Student: The target is the cell division protein SepF.
Target sequence: MFNKIFSKKKEEEPKIEEFTEVPQEEEGKKVNIMIEKLEGLVDTDPIIKKVKEGNIVLAHIKNLRENNMEELKQSIGKIRTYTANMKGDVVGVGDEWLVVAPPSVEIKRN
Starting antibody, heavy and light variable domains: VH: EVQLVESGGGLIQPGGSLRLSCVVSGFNIKFYEMSWIRQAPGKGLEWVSVIIPFGIDVYADSVKGRFTISRDSSQNTLYLQMNSLRAEDTAVYYCAREQGGLDAWGQGTLVTVSS VL: DIQMTQSPSPLSASVGDRVTITCQASQDIGNLLNWYQQKPGKAPKLLIHDADELHAGVPSRFSGSGSGTDFTFTISSLQPEDIATYYCQQSVLFYTTFGGGTKVEIK

Co-folded model of the target and the binder:
């Protein structure tokens, strides 16, 4: 059983979880990472909507790449356009994943 | 620190072929959209081609079927294979990186297509 | 095909003048419009992306505005080093198009 360590204030005391009452608003600090499949143009609107709502989306593109490269081009183009309009970011990772981030998230490329 | 260097330009006869290279440093080419843009002498900028994630390539109508964009991520190098060259392909060719617009460009390499 | 019409070209102005260049798209491109500066013999430089976002290191006298089909680029106080040709560029769906350019000269 481990000690809970709540630091509260900055340097003087770290914030520690308070269990005498539920801290209200930590829910607004969580960013969801949503794992989705991009299998056609019909999947692009749901992905864009989730990114507009502040979520990071990891879209698996393998099936679409293997089955219809032209539809993959159109789908990625649409996602990129709408993501750029909202000041978000998009990057391909590995051979199979498209990462789509809202403006509140920075993708670091090293 | 970000640097792009084009090479492979020169004088070629119509119908000939030429391959341009763009060696990049300061970033990993595999994480970016990379483009070729050209500029005929005294003229404006014309986009030629882009390579995007998963090996997807896109071309301007004026070069479709004649030009091929590619990259070698292990060498951090972008290529443009130009076949069936025409006089109207004469231009300075730039490679450029996309990150919130074309934020980094090479100095260009001149391709002259003339009899 | 999305066509970009850029005006005026050319443009002459005095040091300190406010310079305005417009770019018009043949269809709605949202905010997907970029502005570039090119000096003779050199590669273009990105000034503004996504209609109104100033690229890092670009002087604040440069600005952009607009959305849809009509876009404006402004130099609030023209400096001698701003002599260049300026290009707009749309980037919808990877099929990018540049405007014809506006050559800015000091009179």
């Amino acid at each position: 059983m481990f000690n809970k360590i709540f630091s509260k204030k900055k340097e003087e005391e770290p914030k520690i979880e308070e269990f005498t009452e539920v801290p209200q608003e930590e829910e607004g600090k969580k960013v969801n990472i949503m794992i989705e499949k991009l299998e056609g143009l019909v999947d692009t609107d749901p992905i864009i909507k989730k990114v507009k709502e502040g979520n990071i989306v990891l879209a698996h593109i393998k099936n679409l790449r293997e089955n219809n490269m032209e539809e993959l081009k159109q789908s990625i183009g649409k996602i990129r356009t709408y993501t750029a309009n909202m000041k978000g970011d998009v990057v391909g990772v590995g051979d199979e994943w498209l990462v789509v981030a809202p403006p509140s998230v920075e993708i670091k490329r090293n | 620190e970000v640097q792009l260097v084009e090479s492979g330009g020169g004088l070629i006869q119509p119908g000939g072929s030429l391959r341009l290279s763009c060696v990049v440093s300061g970033f990993n080419i595999k994480f970016y959209e990379m483009s070729w843009i050209r500029q005929a002498p005294g003229k404006g900028l014309e986009w030629v081609s882009v390579i995007i994630p998963f090996g997807i390539d896109v071309y301007a109508d004026s070069v479709k079927g004649r030009f091929t964009i590619s990259r070698d991520s292990s060498q951090n190098t972008l290529y443009l294979q130009m076949n069936s060259l025409r006089a109207e392909d004469t231009a300075v060719y730039y490679c450029a990186r996309e990150q919130g617009g074309l934020d980094a460009w090479g100095q260009g390499t001149l391709v002259t297509v003339s009899s | 095909d999305i066509q970009m019409t850029q005006s005026p070209s050319p443009l002459s102005a005095s040091v300190g003048d406010r310079v305005t260049i417009t770019c018009q798209a043949s269809q709605d491109i949202g905010n997907l419009l970029n502005w570039y500066q090119q000096k003779p013999g050199k590669a273009p430089k990105l000034l503004i992306h996504d209609a109104d976002e100033l690229h890092a290191g670009v002087p604040s006298r440069f600005s952009g505005s607009g959305s849809g089909t009509d876009f404006t680029f402004t130099i609030s106080s023209l400096q001698p080093e701003d002599i260049a040709t300026y290009y707009c560029q749309q980037s919808v769906l990877f099929y990018t198009t540049f405007g014809g350019g506006t050559k800015v000269e000091i009179k």
Nobody has made or tested any binder discussed here; the structures and the effects on binding are all computed.

Student: Residues are numbered sequentially along each chain. The first trial makes two mutations: heavy I56->R in CDR-H2 and light D50->W in CDR-L2. What happens?

Tutor: Predicted binding is far weaker, so the starting design remains the template. There, heavy I56 nestles against target M69, L72 and K73, while the backbone of light D50 hydrogen-bonds to target K87. With the mutations, the model can't place either new residue reliably. One likely problem is that R56 brings positive charge towards K73, which is also positive, but the pair doesn't show which mutation does more harm.

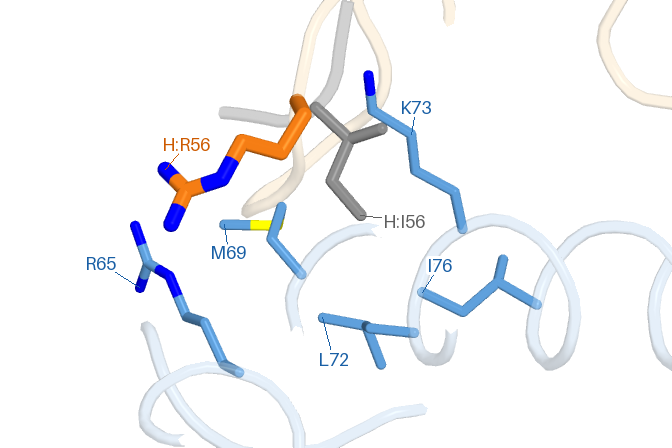
Heavy I56->R laid onto the earlier design's pose, with target R65, M69, L72, K73 and I76; the old side chain is gray, the new one orange and the target blue. Dashes in these pictures mark polar contacts in a single prediction; a bond that most other predictions lack is treated as absent in the text.

Student: Next comes a single mutation in CDR-L1, light N31->I. How does it do?

Tutor: It is predicted to bind better, and it becomes the template. The N31 side chain hydrogen-bonds to the backbone of target N85, and that bond goes. The residue's own backbone bond to N85 stays, and I31 touches both N85 and K87 of the target. Perhaps the larger hydrophobic contact more than repays the lost polar one.

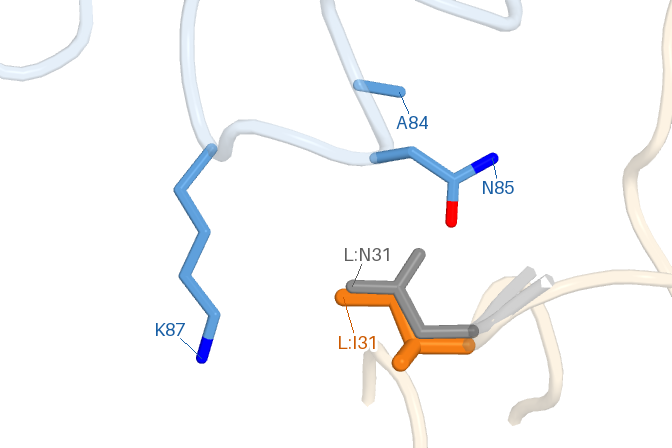
Light N31->I beside target A84, N85 and K87.

Student: Now two light-chain mutations on that template: L32->F in CDR-L1 and F94->W in CDR-L3. Do the bigger aromatics help?

Tutor: No, they are predicted to impair binding severely, and the template stands. F32 still meets target T81, A84 and N85, as L32 does. W94 keeps F94's neighbours, target I76, G77 and R80, and adds K73. Elsewhere, though, light I31 loses its backbone bond to N85 and light D52 its salt bridge with K87. The added bulk may disturb the light chain's fit, but the two mutations can't be separated.

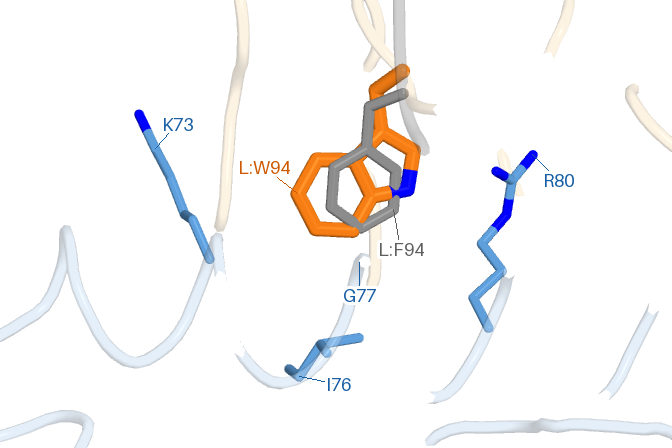
Light F94->W with target K73, I76, G77 and R80.

Student: The next trial changes two heavy-chain residues, F31->L in CDR-H1 and P53->M in CDR-H2. What is the result?

Tutor: Predicted affinity rises, and the pair is carried forward. L31 keeps the backbone hydrogen bond to target R109 and its contact there, but gives up F31's contact with V91. At 53, proline touches only target G92, whereas methionine reaches I76, V90, G92 and L98. A salt bridge between heavy K30 and target D95 also appears. The longer hydrophobic side chain at 53 is a plausible source of the gain, though the trial doesn't isolate it.

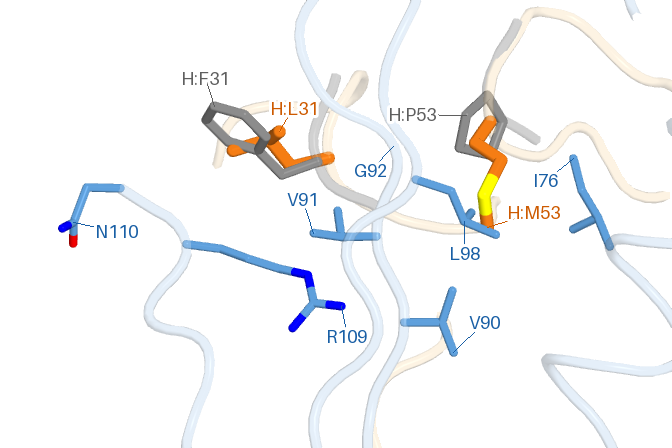
Heavy F31->L and P53->M with target I76, V90, V91, G92, L98, R109 and N110.

Student: What does light T96->F, in CDR-L3, do to this template?

Tutor: Predicted binding is about the same, so the template doesn't change. T96 has no lasting contact with the target, and F96 only grazes R80. Heavy E98 gains a salt bridge with that same R80, and the contacts don't explain why this brings no predicted benefit.

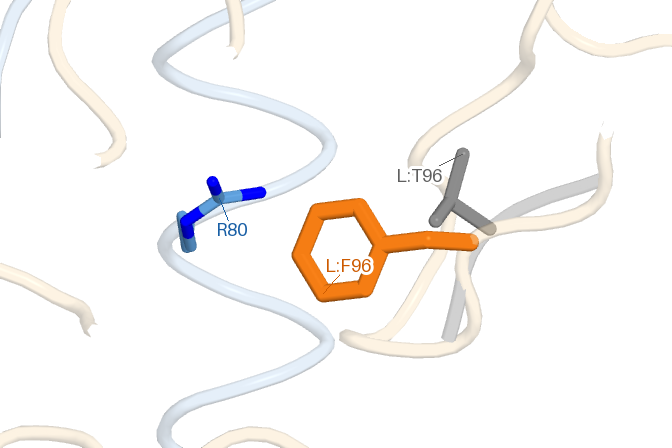
Light T96->F near target R80.

Student: Two more CDR-L3 mutations are tried together: light V92->L and light F94->L. Which way does this go?

Tutor: Neither way: predicted affinity holds steady, and the template is kept. L92 settles against target T81, which V92 only brushes. L94 loses F94's contact with I76 but gains one with K73, keeping G77 and R80. Small gains and losses may cancel here, which suggests that leucine is tolerable at 94, at least alongside L92.

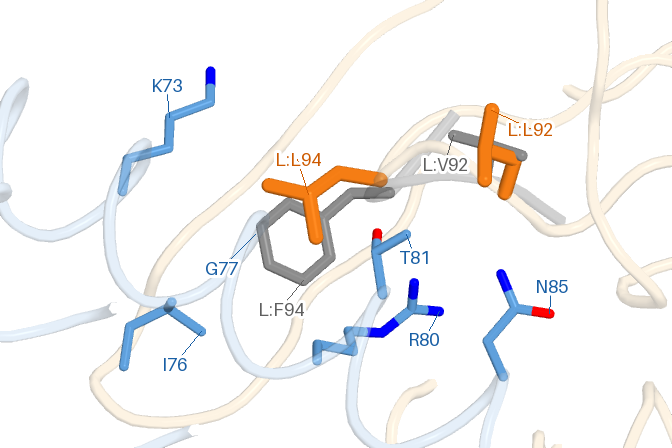
Light V92->L and F94->L with target K73, I76, G77, R80, T81 and N85.

Student: Back to CDR-H2, with one mutation: heavy F54->L. Can a smaller hydrophobic residue do phenylalanine's job?

Tutor: Not fully: it is predicted to diminish binding, so F54 stays in the template. F54 lies against target I61, I76, G92, D95, W97 and L98. L54 keeps only I61, G92 and D95, though its backbone hydrogen-bonds to R65. Leucine is smaller and lacks the aromatic ring, so it probably fills this hydrophobic site less well.

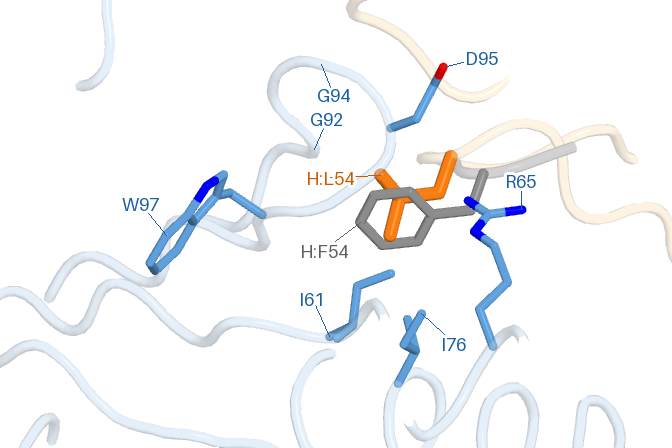
Heavy F54->L with target I61, R65, I76, G92, G94, D95 and W97.

Student: The same position changes again, with heavy F54->S, alongside light L32->V in CDR-L1. And now?

Tutor: Predicted binding is much weaker, and the template is retained. S54 touches only target D95, plus a backbone bond to R65. V32 keeps A84 and N85 but loses T81. Heavy M53 also drops I76 and V90, and heavy K30 its salt bridge with D95. Small, polar serine can't replace the hydrophobic contacts of F54, which probably matters, though V32 may contribute.

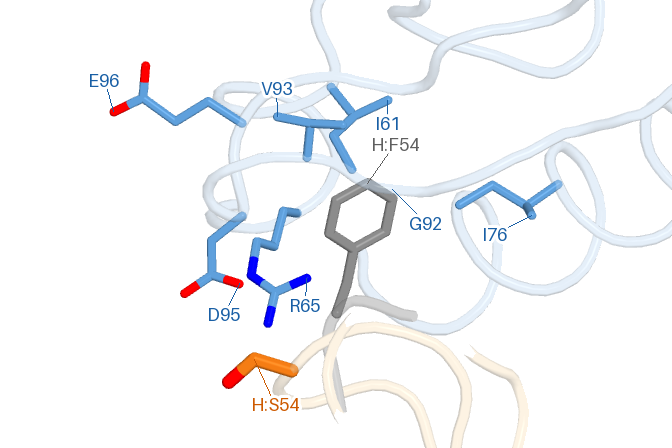
Heavy F54->S with target I61, R65, I76, G92, V93, D95 and E96.

Student: What if light L93 in CDR-L3 becomes polar, as L93->Q?

Tutor: Predicted binding barely moves, and the template stays as it is. The L93 side chain rests on target G77, and Q93 loses that contact. The residue's backbone hydrogen bonds to R80 and T81 remain, which may be why the swap is tolerated.

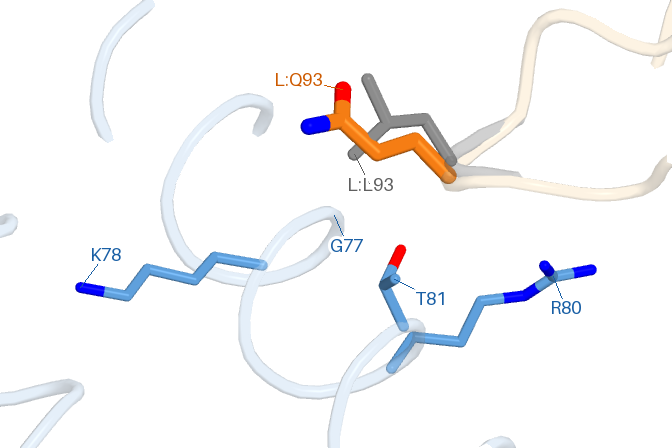
Light L93->Q with target G77, K78, R80 and T81.

Student: Next are two CDR-H2 mutations, heavy F54->W and heavy I56->S. Does a larger aromatic at 54 pay off?

Tutor: Not in this pairing: it is predicted to bind far worse, and the template survives. W54 keeps all of F54's contacts and adds target R65. S56, however, only skims M69 and K73 and loses L72. Heavy M53 also loses I76 and V90, and the K30 salt bridge with D95 disappears. Losing the hydrophobic side chain at 56 is a likely cost, but W54 itself remains unjudged.

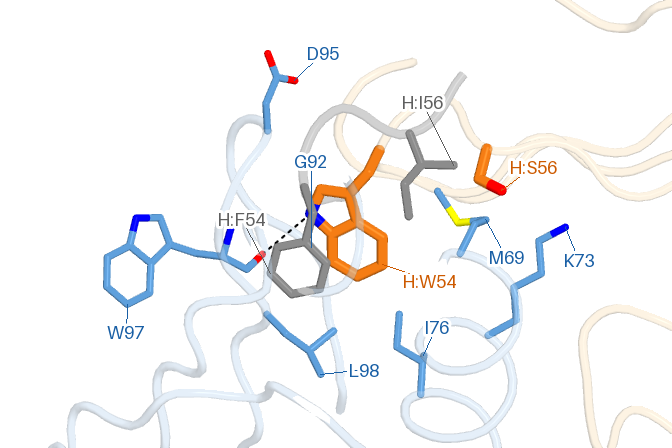
Heavy F54->W and I56->S with target M69, K73, I76, G92, D95, W97 and L98.

Student: Both residues numbered 31 change now: heavy L31->I in CDR-H1 and light I31->V in CDR-L1. Are such mild swaps harmless?

Tutor: No, predicted affinity falls, and the template is unchanged. Heavy I31 still touches target R109 but loses the backbone hydrogen bond to it. Light V31 keeps its backbone bond to N85 but loses side-chain contact with N85 and K87, perhaps because valine is shorter. The two effects can't be told apart.

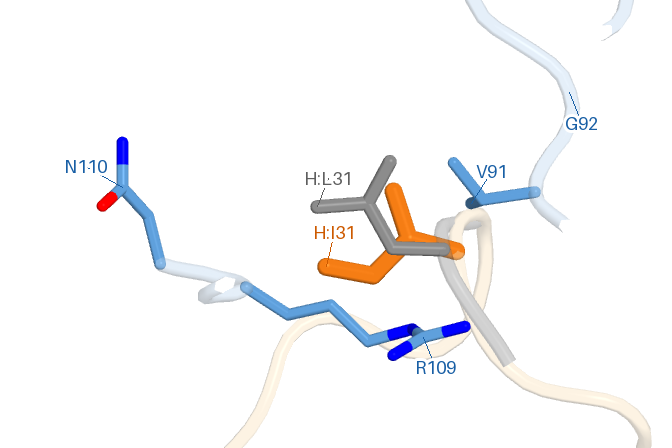
Heavy L31->I with target V91, G92, R109 and N110.

Student: The next pair is heavy I56->Y in CDR-H2 with light L32->A in CDR-L1. How does that fare?

Tutor: It is predicted to impair binding badly, so the template remains. Y56 holds on to target M69 and K73 but loses L72. A32 keeps only a faint touch on N85, where L32 meets T81, A84 and N85. A new salt bridge from heavy E98 to R80 doesn't rescue the pair. Alanine is probably too small to fill leucine's place, though Y56 may share the blame.

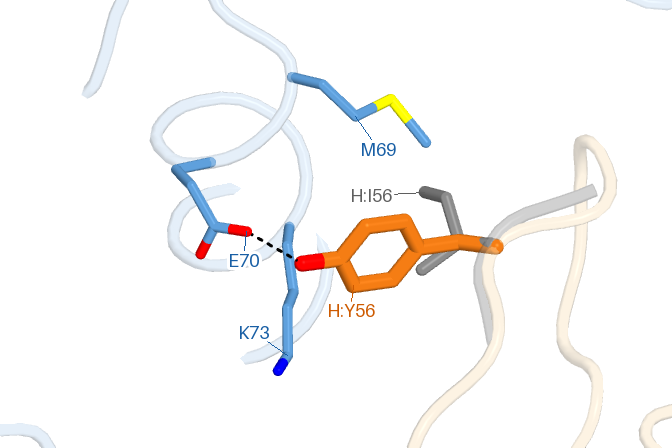
Heavy I56->Y, with the old binder laid onto the new pose, beside target M69, E70 and K73.

Student: Now heavy V58->D in CDR-H2 is combined with light V92->A in CDR-L3. What do the predictions say?

Tutor: Predicted binding is stronger, and this pair becomes the template. V58 hardly meets target K73, while D58 forms a salt bridge with it. A92 makes a backbone hydrogen bond to T81, as light L93 loses its own bond there and its contact with G77. Heavy I56 also lets go of M69. Matching a negative charge to K73 is the likelier source of the gain, but A92 isn't ruled out.

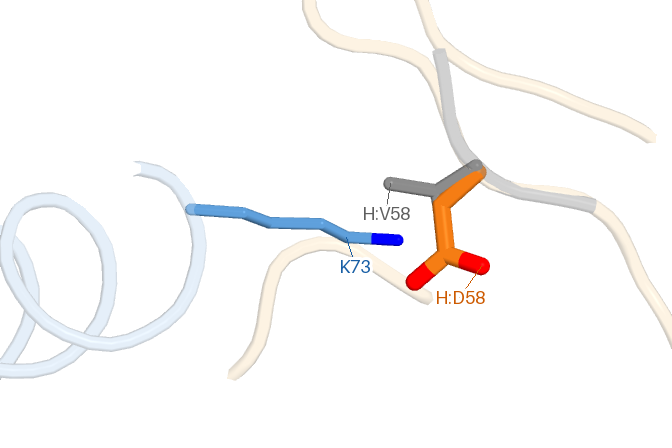
Heavy V58->D beside target K73.

Student: Light E53->D, in CDR-L2, keeps the charge but shortens the side chain. Does length matter?

Tutor: Apparently not much: predicted binding is about level, and the template keeps E53. Either acid forms the salt bridge with target K87, so the negative charge seems to be what counts.

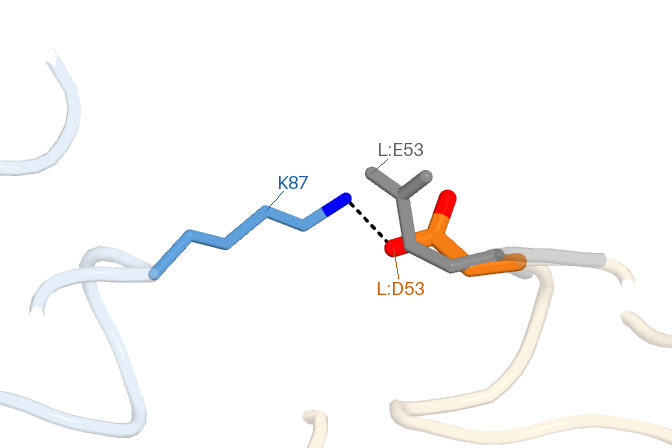
Light E53->D beside target K87.

Student: And heavy D57->T in CDR-H2, which removes a charge?

Tutor: Predicted affinity is essentially unchanged, and D57 stays in the template. In both versions the contact is a backbone hydrogen bond to target K73. The side chain seems to add little here, perhaps because D58 already supplies a negative charge to K73.

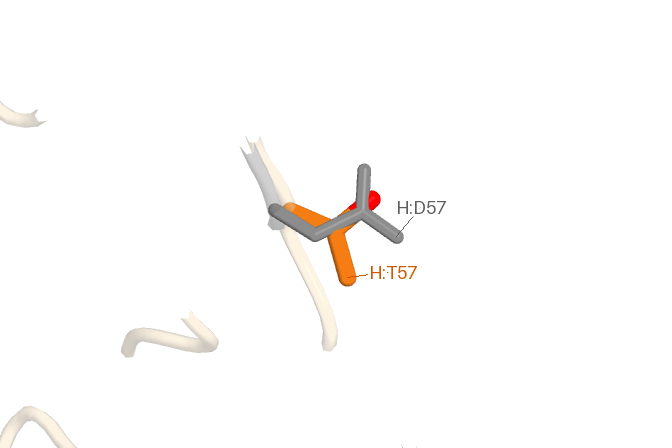
Heavy D57->T, with no target residue close enough to be drawn.

Student: So which design comes out best overall?

Tutor: The template from the V58->D and V92->A trial. It carries heavy L31, M53 and D58 and light I31 and A92, and is predicted to bind far better than the starting antibody.
Final design, heavy and light variable domains: VH: EVQLVESGGGLIQPGGSLRLSCVVSGFNIKLYEMSWIRQAPGKGLEWVSVIIMFGIDDYADSVKGRFTISRDSSQNTLYLQMNSLRAEDTAVYYCAREQGGLDAWGQGTLVTVSS VL: DIQMTQSPSPLSASVGDRVTITCQASQDIGILLNWYQQKPGKAPKLLIHDADELHAGVPSRFSGSGSGTDFTFTISSLQPEDIATYYCQQSALFYTTFGGGTKVEIK

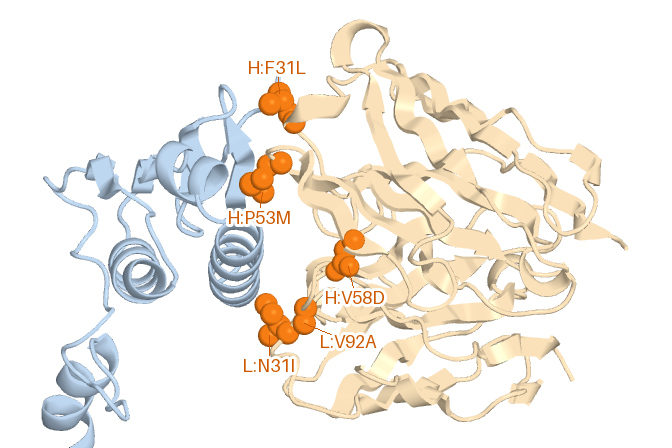
The whole final complex, with the target pale blue, the binder pale orange and the side chains that differ from the start shown as orange spheres.

Student: What, then, does this target want from a binder?

Tutor: The predictions favor a hydrophobic heavy CDR-H2 with acids at its edge. Position 54 wants a large aromatic: leucine alone weakens predicted binding, and tryptophan was tried only beside I56->S. Position 56 favors isoleucine, since arginine, serine and tyrosine all appear in much weaker pairs, though never alone. Methionine at 53 and aspartate at 58, facing target K73, each arrive in an improved pair, so their credit is probable rather than proven.

On the light chain, isoleucine at 31 is the clearest gain, having been tested alone. Leucine looks best at 32, where phenylalanine, valine and alanine all sit in much weaker pairs. An acid at 53 suits target K87, and either length will do. Position 94 accepts phenylalanine or, beside L92, leucine. Light 93 and heavy 57 tolerate change, seemingly because their backbones make the lasting contacts.

What to avoid, on these predictions, is a small polar residue at heavy 54 or positive charge at heavy 56 near K73. Extra aromatic bulk is no sure benefit either: at light 96 it changes nothing.